Mutational analysis of a minibinder against an Xre family transcriptional regulator

A phenylalanine flanked by hydrophobic and charged side chains marks the largely helical site examined here. The target is an Xre family transcriptional regulator from Pseudomonadota, and the binder is a 69-residue minibinder. However plausible, all structures and binding effects described are computed predictions, not measurements.

Target sequence: MSEKFGDKLRQMRTGKGVTLEVLAAAVGSSKAYMWQLENKPNAKPSAEMLLKLAGYFSQSPEFFIDDGQIEPSENQMEDSFFRKFKKLSDSDKRTIERMISGLEEKEPE

Starting binder sequence: SRALRRRALIFLGKVMNRLDYARSDEEADAVFDEFEREIPPDDAPLRRLLADYRVLHRSMREEARRRNA

Folding the sequences together gives this model.
């Protein structure tokens, strides 16, 4: 599909009810740069900016740039979990494991 | 079930990704409030998971502050 990145960004921002200035502040950028991303033809964010915007709107980076993908991939979010999980302390890892096991019927280790 | 475990991991991945951009307790609380509104009212497992992670994440923030003090 030919939907531009800027069109998706505008839809998500206006759907959340925030201004360009508020969005720029939230992602550590300028109002002018956010305006360019939304309005200039063929505008593309840096990789770092794409990750910040995706995080702000609870979307995968691929959602914003993949014309064929409507929803973030479950695999992408699962991979994100494991990357972050690996950096946690052993104590925090165990706590999260107990939280998840508590949702399932209890399975012994 | 394995399906519920995978749903939980995916959900936490989304929450953790959003929390990377929260720079204060107020911003973190706003993230949790948004997810709470998005979970269907009858999805008790994810609502419980979100509530439990909210407590853990606050503890992690407090621990990080103590280590940097």
């Amino acid at each position: 599909m030919s939907e531009k990145f800027g069109d998706k960004l505008r839809q998500m921002r206006t759907g959340k009810g925030v201004t360009l200035e508020v969005l720029a502040a939230a992602v550590g950028s300028s109002k002018a740069y956010m305006w360019q991303l939304e309005n200039k033809p063929n505008a593309k964010p840096s990789a770092e900016m794409l990750l910040k915007l995706a995080g702000y709107f609870s979307q995968s980076p691929e959602f914003f740039i993949d014309d064929g993908q409507i929803e973030p991939s479950e695999n992408q979010m699962e991979d994100s979990f494991f990357r972050k999980f690996k950096k946690l302390s052993d104590s925090d890892k165990r706590t999260i494991e107990r939280m998840i096991s508590g949702l399932e019927e209890k399975e012994p280790e | 079930s394995r399906a519920l475990r995978r749903r939980a991991l995916i959900f936490l991945g989304k929450v953790m990704n959003r929390l990377d951009y929260a720079r204060s307790d107020e911003e973190a609380d706003a993230v949790f409030d948004e997810f709470e509104r998005e979970i269907p009212p009858d999805d008790a497992p994810l609502r419980r998971l979100l509530a439990d992670y909210r407590v853990l994440h606050r503890s992690m923030r407090e621990e990080a502050r103590r280590r940097n003090a």

Binder helix 1 initially lies across target F81, F82 and I100, with salt bridges to E74, E78 and K84. Helix 3 covers the target from D92 to L103. Each candidate carries binder mutations and is compared with the reference, the best design so far, which changes only where stated.

Candidate 1 is R5L/F35V/R48K/L56E. In the reference, R5 contacts target I100, R48 meets L103, and L56 rests on T95 and I96, while F35 has no stable contact. There is reason to expect weaker binding. The binder shifts, E56 meets target T95 and M99, L5 and K48 only graze the target, and A8 leaves I100. A charge in place of L56 may contribute, but the effects cannot be separated.

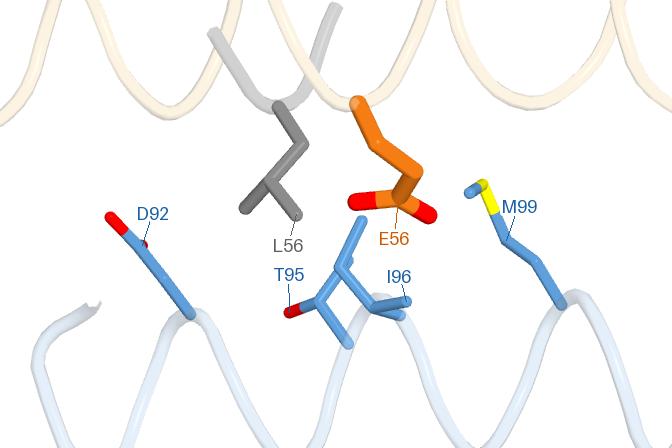
L56E with target D92, T95, I96 and M99, showing the old side chain in gray, the new one in orange and target residues in blue. In every panel, a dashed line is a polar contact in that particular model; some don't hold up in repeat predictions, and the text doesn't count them.

Candidate 2, L56D, changes only the leucine on target T95 and I96. Benchmarked against the reference, it ranks lower for predicted binding. D56 contacts T95 and M99 in a shifted pose, and binder A8 again loses I100. A short carboxylate probably cannot replace leucine's hydrophobic packing on I96.

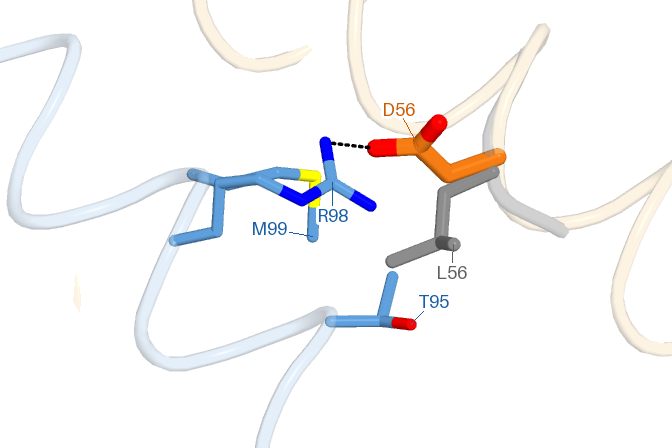
L56D with target T95, R98 and M99, the old binder superposed on the new pose.

Candidate 3, M60E, replaces a methionine lying against target D92. The prediction is a probable impairment. E60 stays beside D92, so repulsion between the two carboxylates is the likely cause.

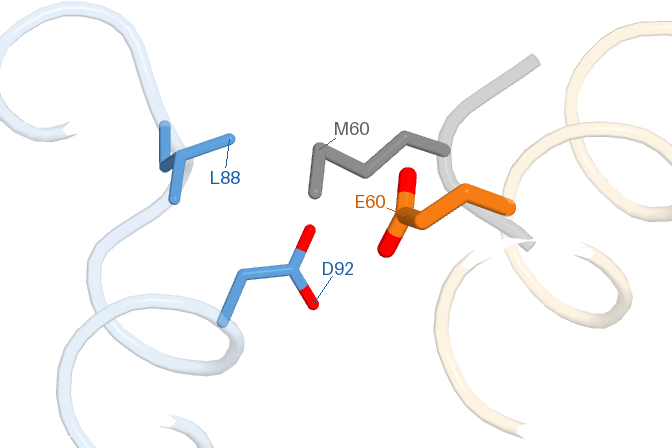
M60E with target L88 and D92.

Candidate 4, L9K, alters a leucine that contacts target F81 and F82. With this mutation, predicted affinity stays about the same. K9 keeps both rings and reaches I100, suggesting that lysine's hydrocarbon stem can stand in for leucine.

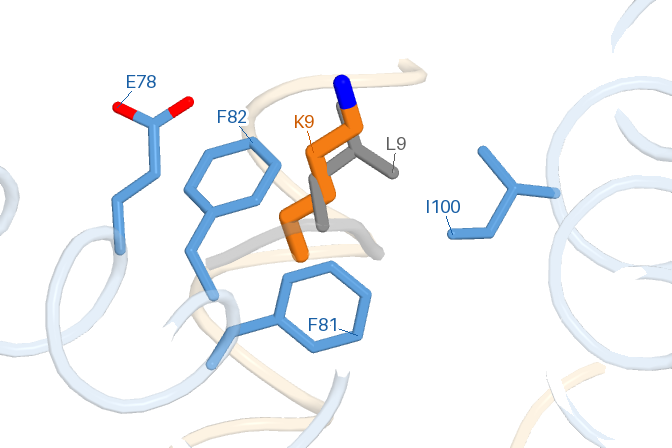
L9K with target E78, F81, F82 and I100.

Candidate 5, R6N/L9K, repeats that mutation and replaces an arginine that forms salt bridges with target E74 and E78 and a hydrogen bond with N75. Weaker binding is expected. The pose moves, and N6 merely brushes E78. Since L9K alone is neutral, the lost polar network of R6 is probably responsible.

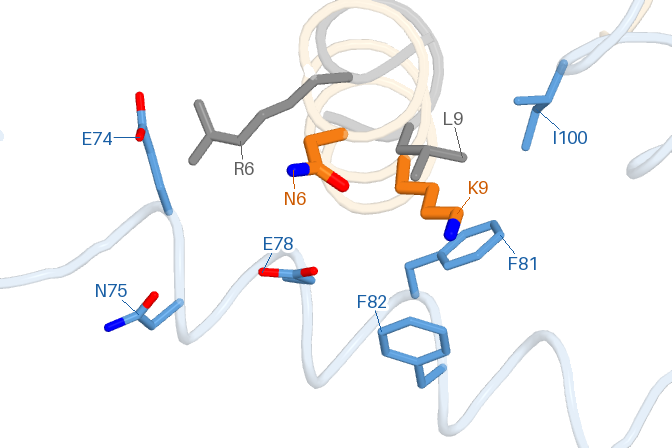
R6N/L9K with target E74, N75, E78, F81 and F82.

Candidate 6 is L12F/M16F/Y53L/L56S. Binder L12 touches target F81 and I100, M16 touches F81 and K84, Y53 meets M99, and L56 covers T95 and I96. Against the reference, it ranks far lower for predicted binding. The binder cannot be placed reliably, so no new contacts explain the result, although disrupted packing on both helices is plausible.

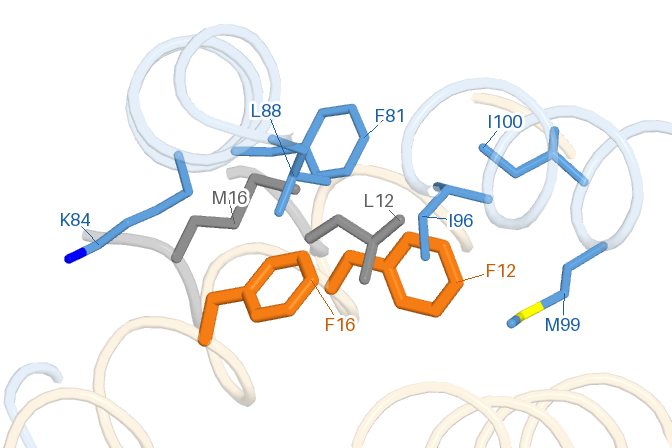
L12F and M16F with target F81, K84, I96 and I100.

Candidate 7 is L12V/K14Y/R48L/D52Y. The original residues contact target F81 and I100 (L12), M77 (K14), L103 (R48) and M99 (D52). The computed verdict is a probable large impairment. No dependable pose emerges, and the loss cannot be assigned to one mutation.

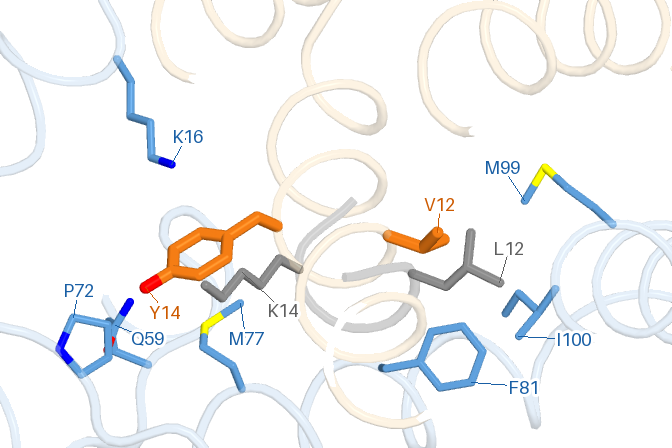
L12V and K14Y with target M77, F81, M99 and I100.

Candidate 8, M16Q, changes only the methionine on target F81 and K84. With this mutation, affinity is predicted to fall sharply. The binder's placement becomes uncertain. Glutamine is similar in length but polar, so this reference may depend on methionine's hydrophobic contact with F81.

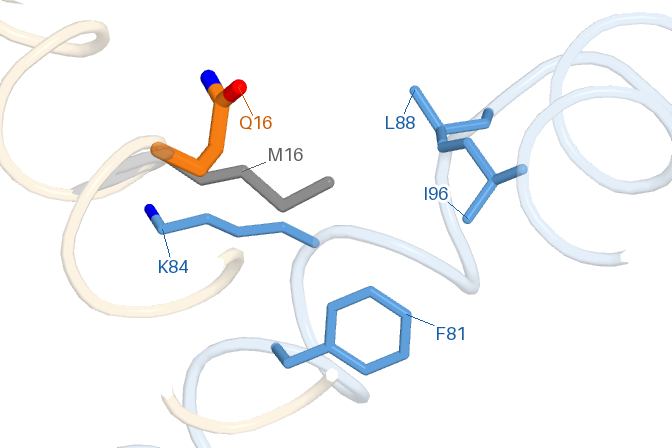
M16Q superposed on the earlier pose, with target F81, K84, L88 and I96.

Candidate 9, D52V/L56W, replaces the aspartate on target M99 and the leucine on T95 and I96. There is reason to expect that the pair weakens binding. V52 keeps M99, and W56 spreads over D92, T95, I96 and M99. The broader contact does not explain the decline, though tryptophan may fit awkwardly.

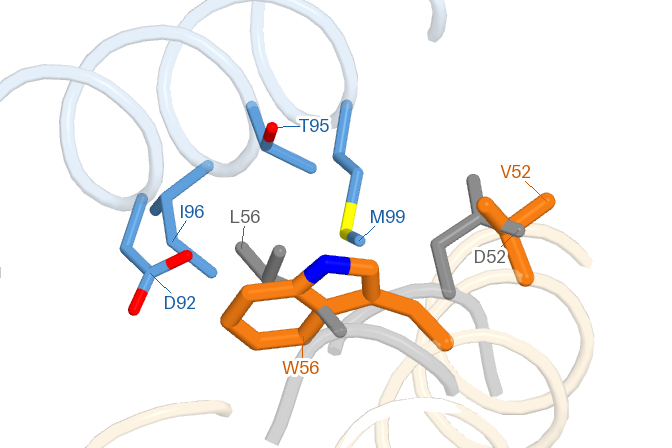
D52V/L56W with target D92, T95, I96 and M99.

Candidate 10, Y21G, removes a ring with no persistent target contact. It ranks about level with the reference for predicted binding. G21 makes no stable contact either, consistent with a position that contributes little in this pose.

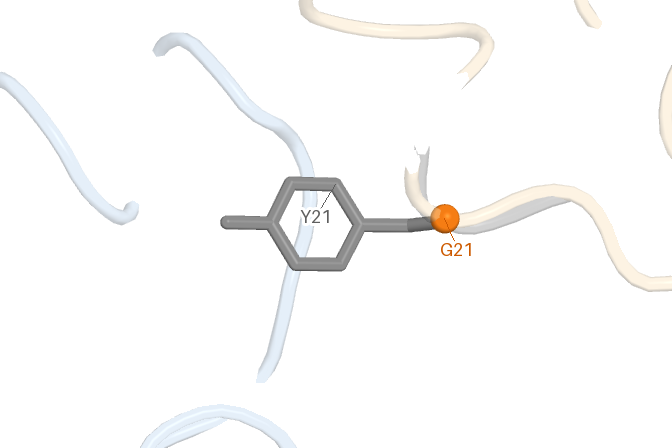
Y21G, the old binder superposed on the new pose, with no target residue near enough to draw.

Candidate 11, L9R, replaces the leucine on target F81 and F82. The prediction is a probable improvement. R9 retains both rings and adds packing and a salt bridge with target E78. Its stem apparently serves as leucine's and lysine's do, while its guanidinium group makes a charge pair not seen with lysine. This candidate becomes the reference.

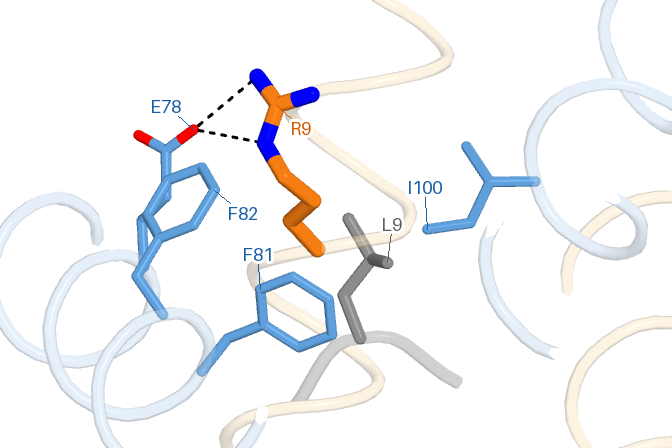
L9R with target E78, F81, F82 and I100.

Candidate 12 is I10L/L12F. Binder I10 now contacts target E74 and E78, and L12 sits on F81 and I100. With these mutations, modelled affinity drops steeply. L10 adds M77 and F12 adds I96, but binder Y53 loses M99 and Y21 loses a contact that the new reference makes with target G55. The larger ring may crowd the interface, although I10L could also be responsible.

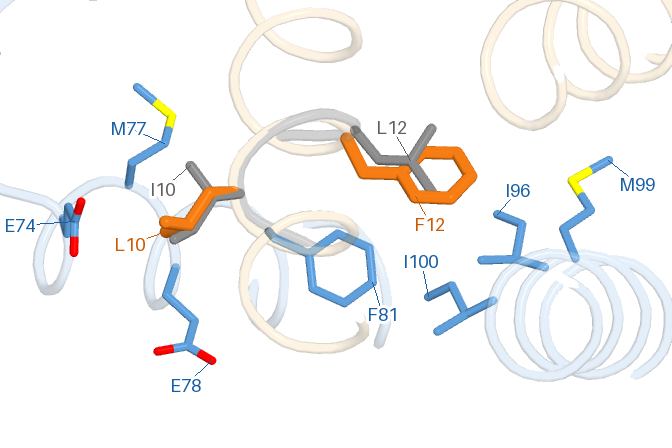
I10L/L12F with target E74, M77, F81, I96 and I100, the old binder superposed on the new pose.

Candidate 13 is S1A/I10L/N17Y/R23Q. Binder S1 has a backbone hydrogen bond with target E104, I10 contacts E74 and E78, N17 skims G55, M77 and K84, and R23 has no regular partner. Much weaker binding is expected. A1 touches E104 without the hydrogen bond, L10 adds M77, Y17 only grazes K84, and Y21 again leaves G55. The recurrence of I10L casts suspicion on it without isolating it.

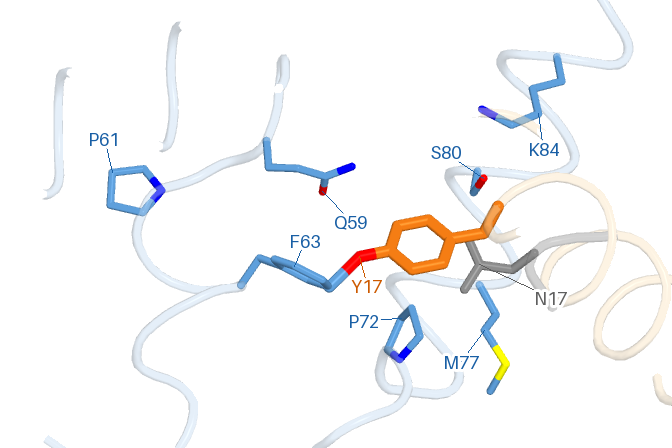
N17Y with target Q59, M77, S80 and K84.

Candidate 14, L4F/M60K, alters the leucine on target L103 and E104 and the methionine on D92. Compared with the reference, it ranks lower for predicted binding. F4 keeps the same partners and K60 forms a salt bridge with D92, while binder Y53 loses M99. Any benefit from the charge pair appears to be outweighed.

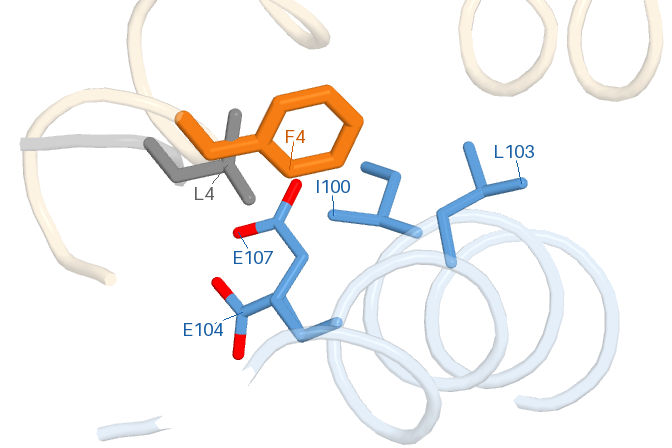
L4F with target I100, L103, E104 and E107.

Candidate 15, L4F/L19V, combines the same mutation beside target L103 and E104 with one at a leucine lacking stable target contact. The computed result is a probable impairment. Neither position changes partners, though binder Y21 loses G55 and R48 gains L103. Phenylalanine may suit position 4 poorly, but valine's low helix propensity could also matter.

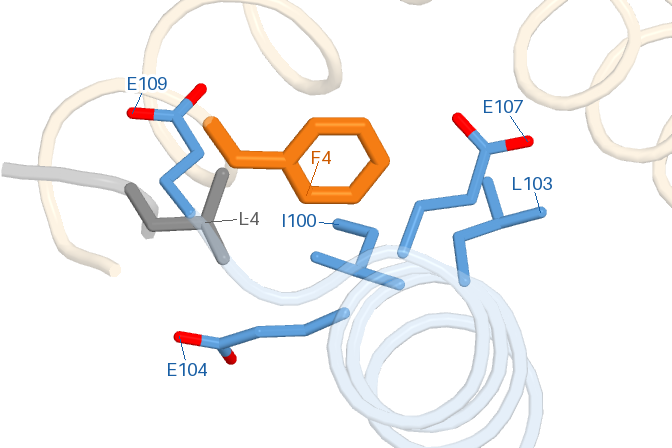
L4F with target I100, L103, E104, E107 and E109.

Candidate 16 is G13F/Y21A. Binder G13 scarcely reaches target M77, S80 and F81, and Y21 rests on G55. With this pair, affinity is predicted to increase. F13 packs against S80, F81 and K84, A21 brushes V18, and binder N17 gains a hydrogen bond to target K16. The new ring plausibly fills space that glycine leaves empty, although neither mutation is tested alone. Both pass into the new reference.

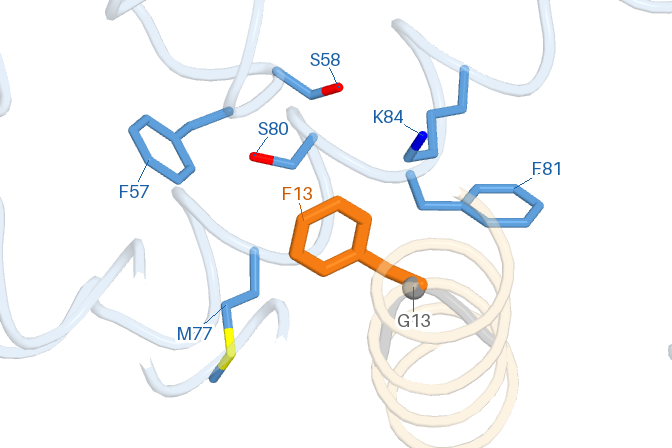
G13F with target M77, S80, F81 and K84, the old binder superposed on the new pose.

Candidate 17, P45L, replaces a proline in marginal contact with target L103. Binding is expected to be neither stronger nor weaker. L45 settles against L103, but this peripheral contact seems to add little, and the mutation is not retained.

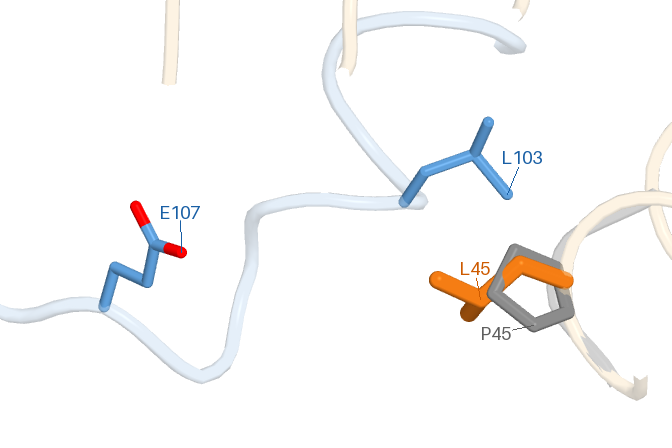
P45L with target L103 and E107.

Candidate 18 is K14R/M16D/N17Q/A44R. Binder K14 contacts target M77, M16 contacts F81 and K84, N17 hydrogen-bonds to target K16, and A44 has no stable partner. Benchmarked against the reference, it ranks higher for predicted binding and replaces it. R14 keeps M77, and R44 remains unengaged. D16 lies against target K84 and F85, forming a salt bridge and a backbone hydrogen bond with K84. Q17 hydrogen-bonds to target K16, K84 and the F57 backbone. This network probably helps, though no single mutation can be credited. Aspartate may be accepted where M16Q is not because it offers a charge pair, or because binder F13 now covers F81.

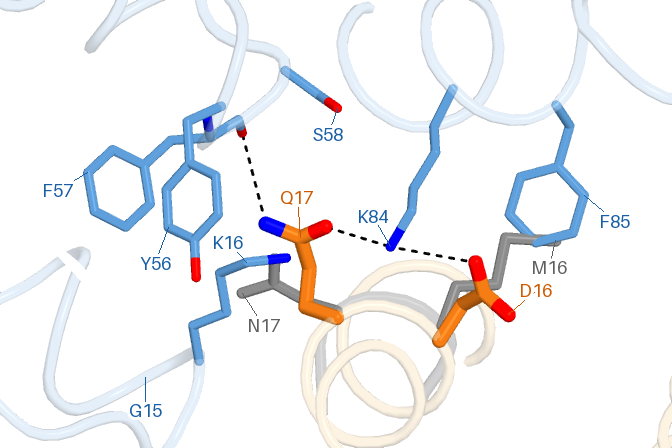
M16D and N17Q with target K16, F57, K84 and F85.

Candidate 19, D20A/M60T, replaces an aspartate salt-bridged to target K16 and K84 and the methionine on D92. With these mutations, predicted affinity decreases greatly. A20 touches K16 but forms neither bridge, T60 hardly reaches D92, and binder F13 loses target S58, F81 and K84. Lost charge pairing and lost packing may both contribute.

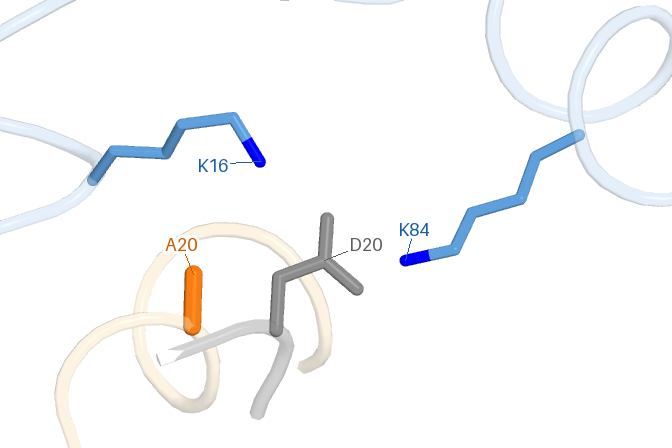
D20A with target K16 and K84.

The best design overall is candidate 18, which carries L9R/G13F/K14R/M16D/N17Q/Y21A/A44R and ranks far above the starting binder for predicted binding.

Final binder sequence: SRALRRRARIFLFRVDQRLDAARSDEEADAVFDEFEREIPPDDRPLRRLLADYRVLHRSMREEARRRNA

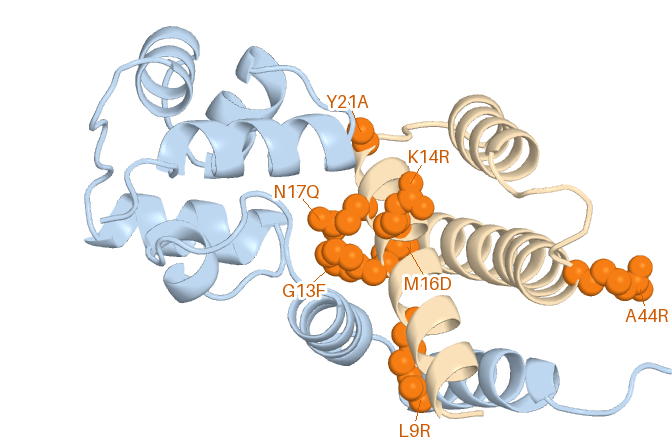
The final complex, with the target in pale blue, the binder in pale orange and side chains that differ from the start as orange spheres.

The predictions favor a hydrophobic center bordered by complementary charges. At the center, binder L12 and F13 cover target F81, while A8 and L12 meet I100. On one side, arginines at positions 6 and 9 engage the acidic patch of target E74 and E78, with R9 also lying across F81 and F82. On the other, acidic D16 and D20 and the amide of Q17 engage the basic patch of target K16 and K84. On helix 3, the favored residues are leucine at 56, against target T95 and I96, and methionine at 60, beside D92.

The predictions disfavor acidic residues at binder positions 56 and 60, loss of R6, and glutamine at 16 in the starting context. Less certainly, because they appear only in combinations, they also disfavor larger aromatics at 4, 12 and 56, I10L, and removal of the D20 charge. Added contact alone does not reliably improve modelled binding; the gains accompany side chains that fill open space or pair with nearby charges while F81 stays covered.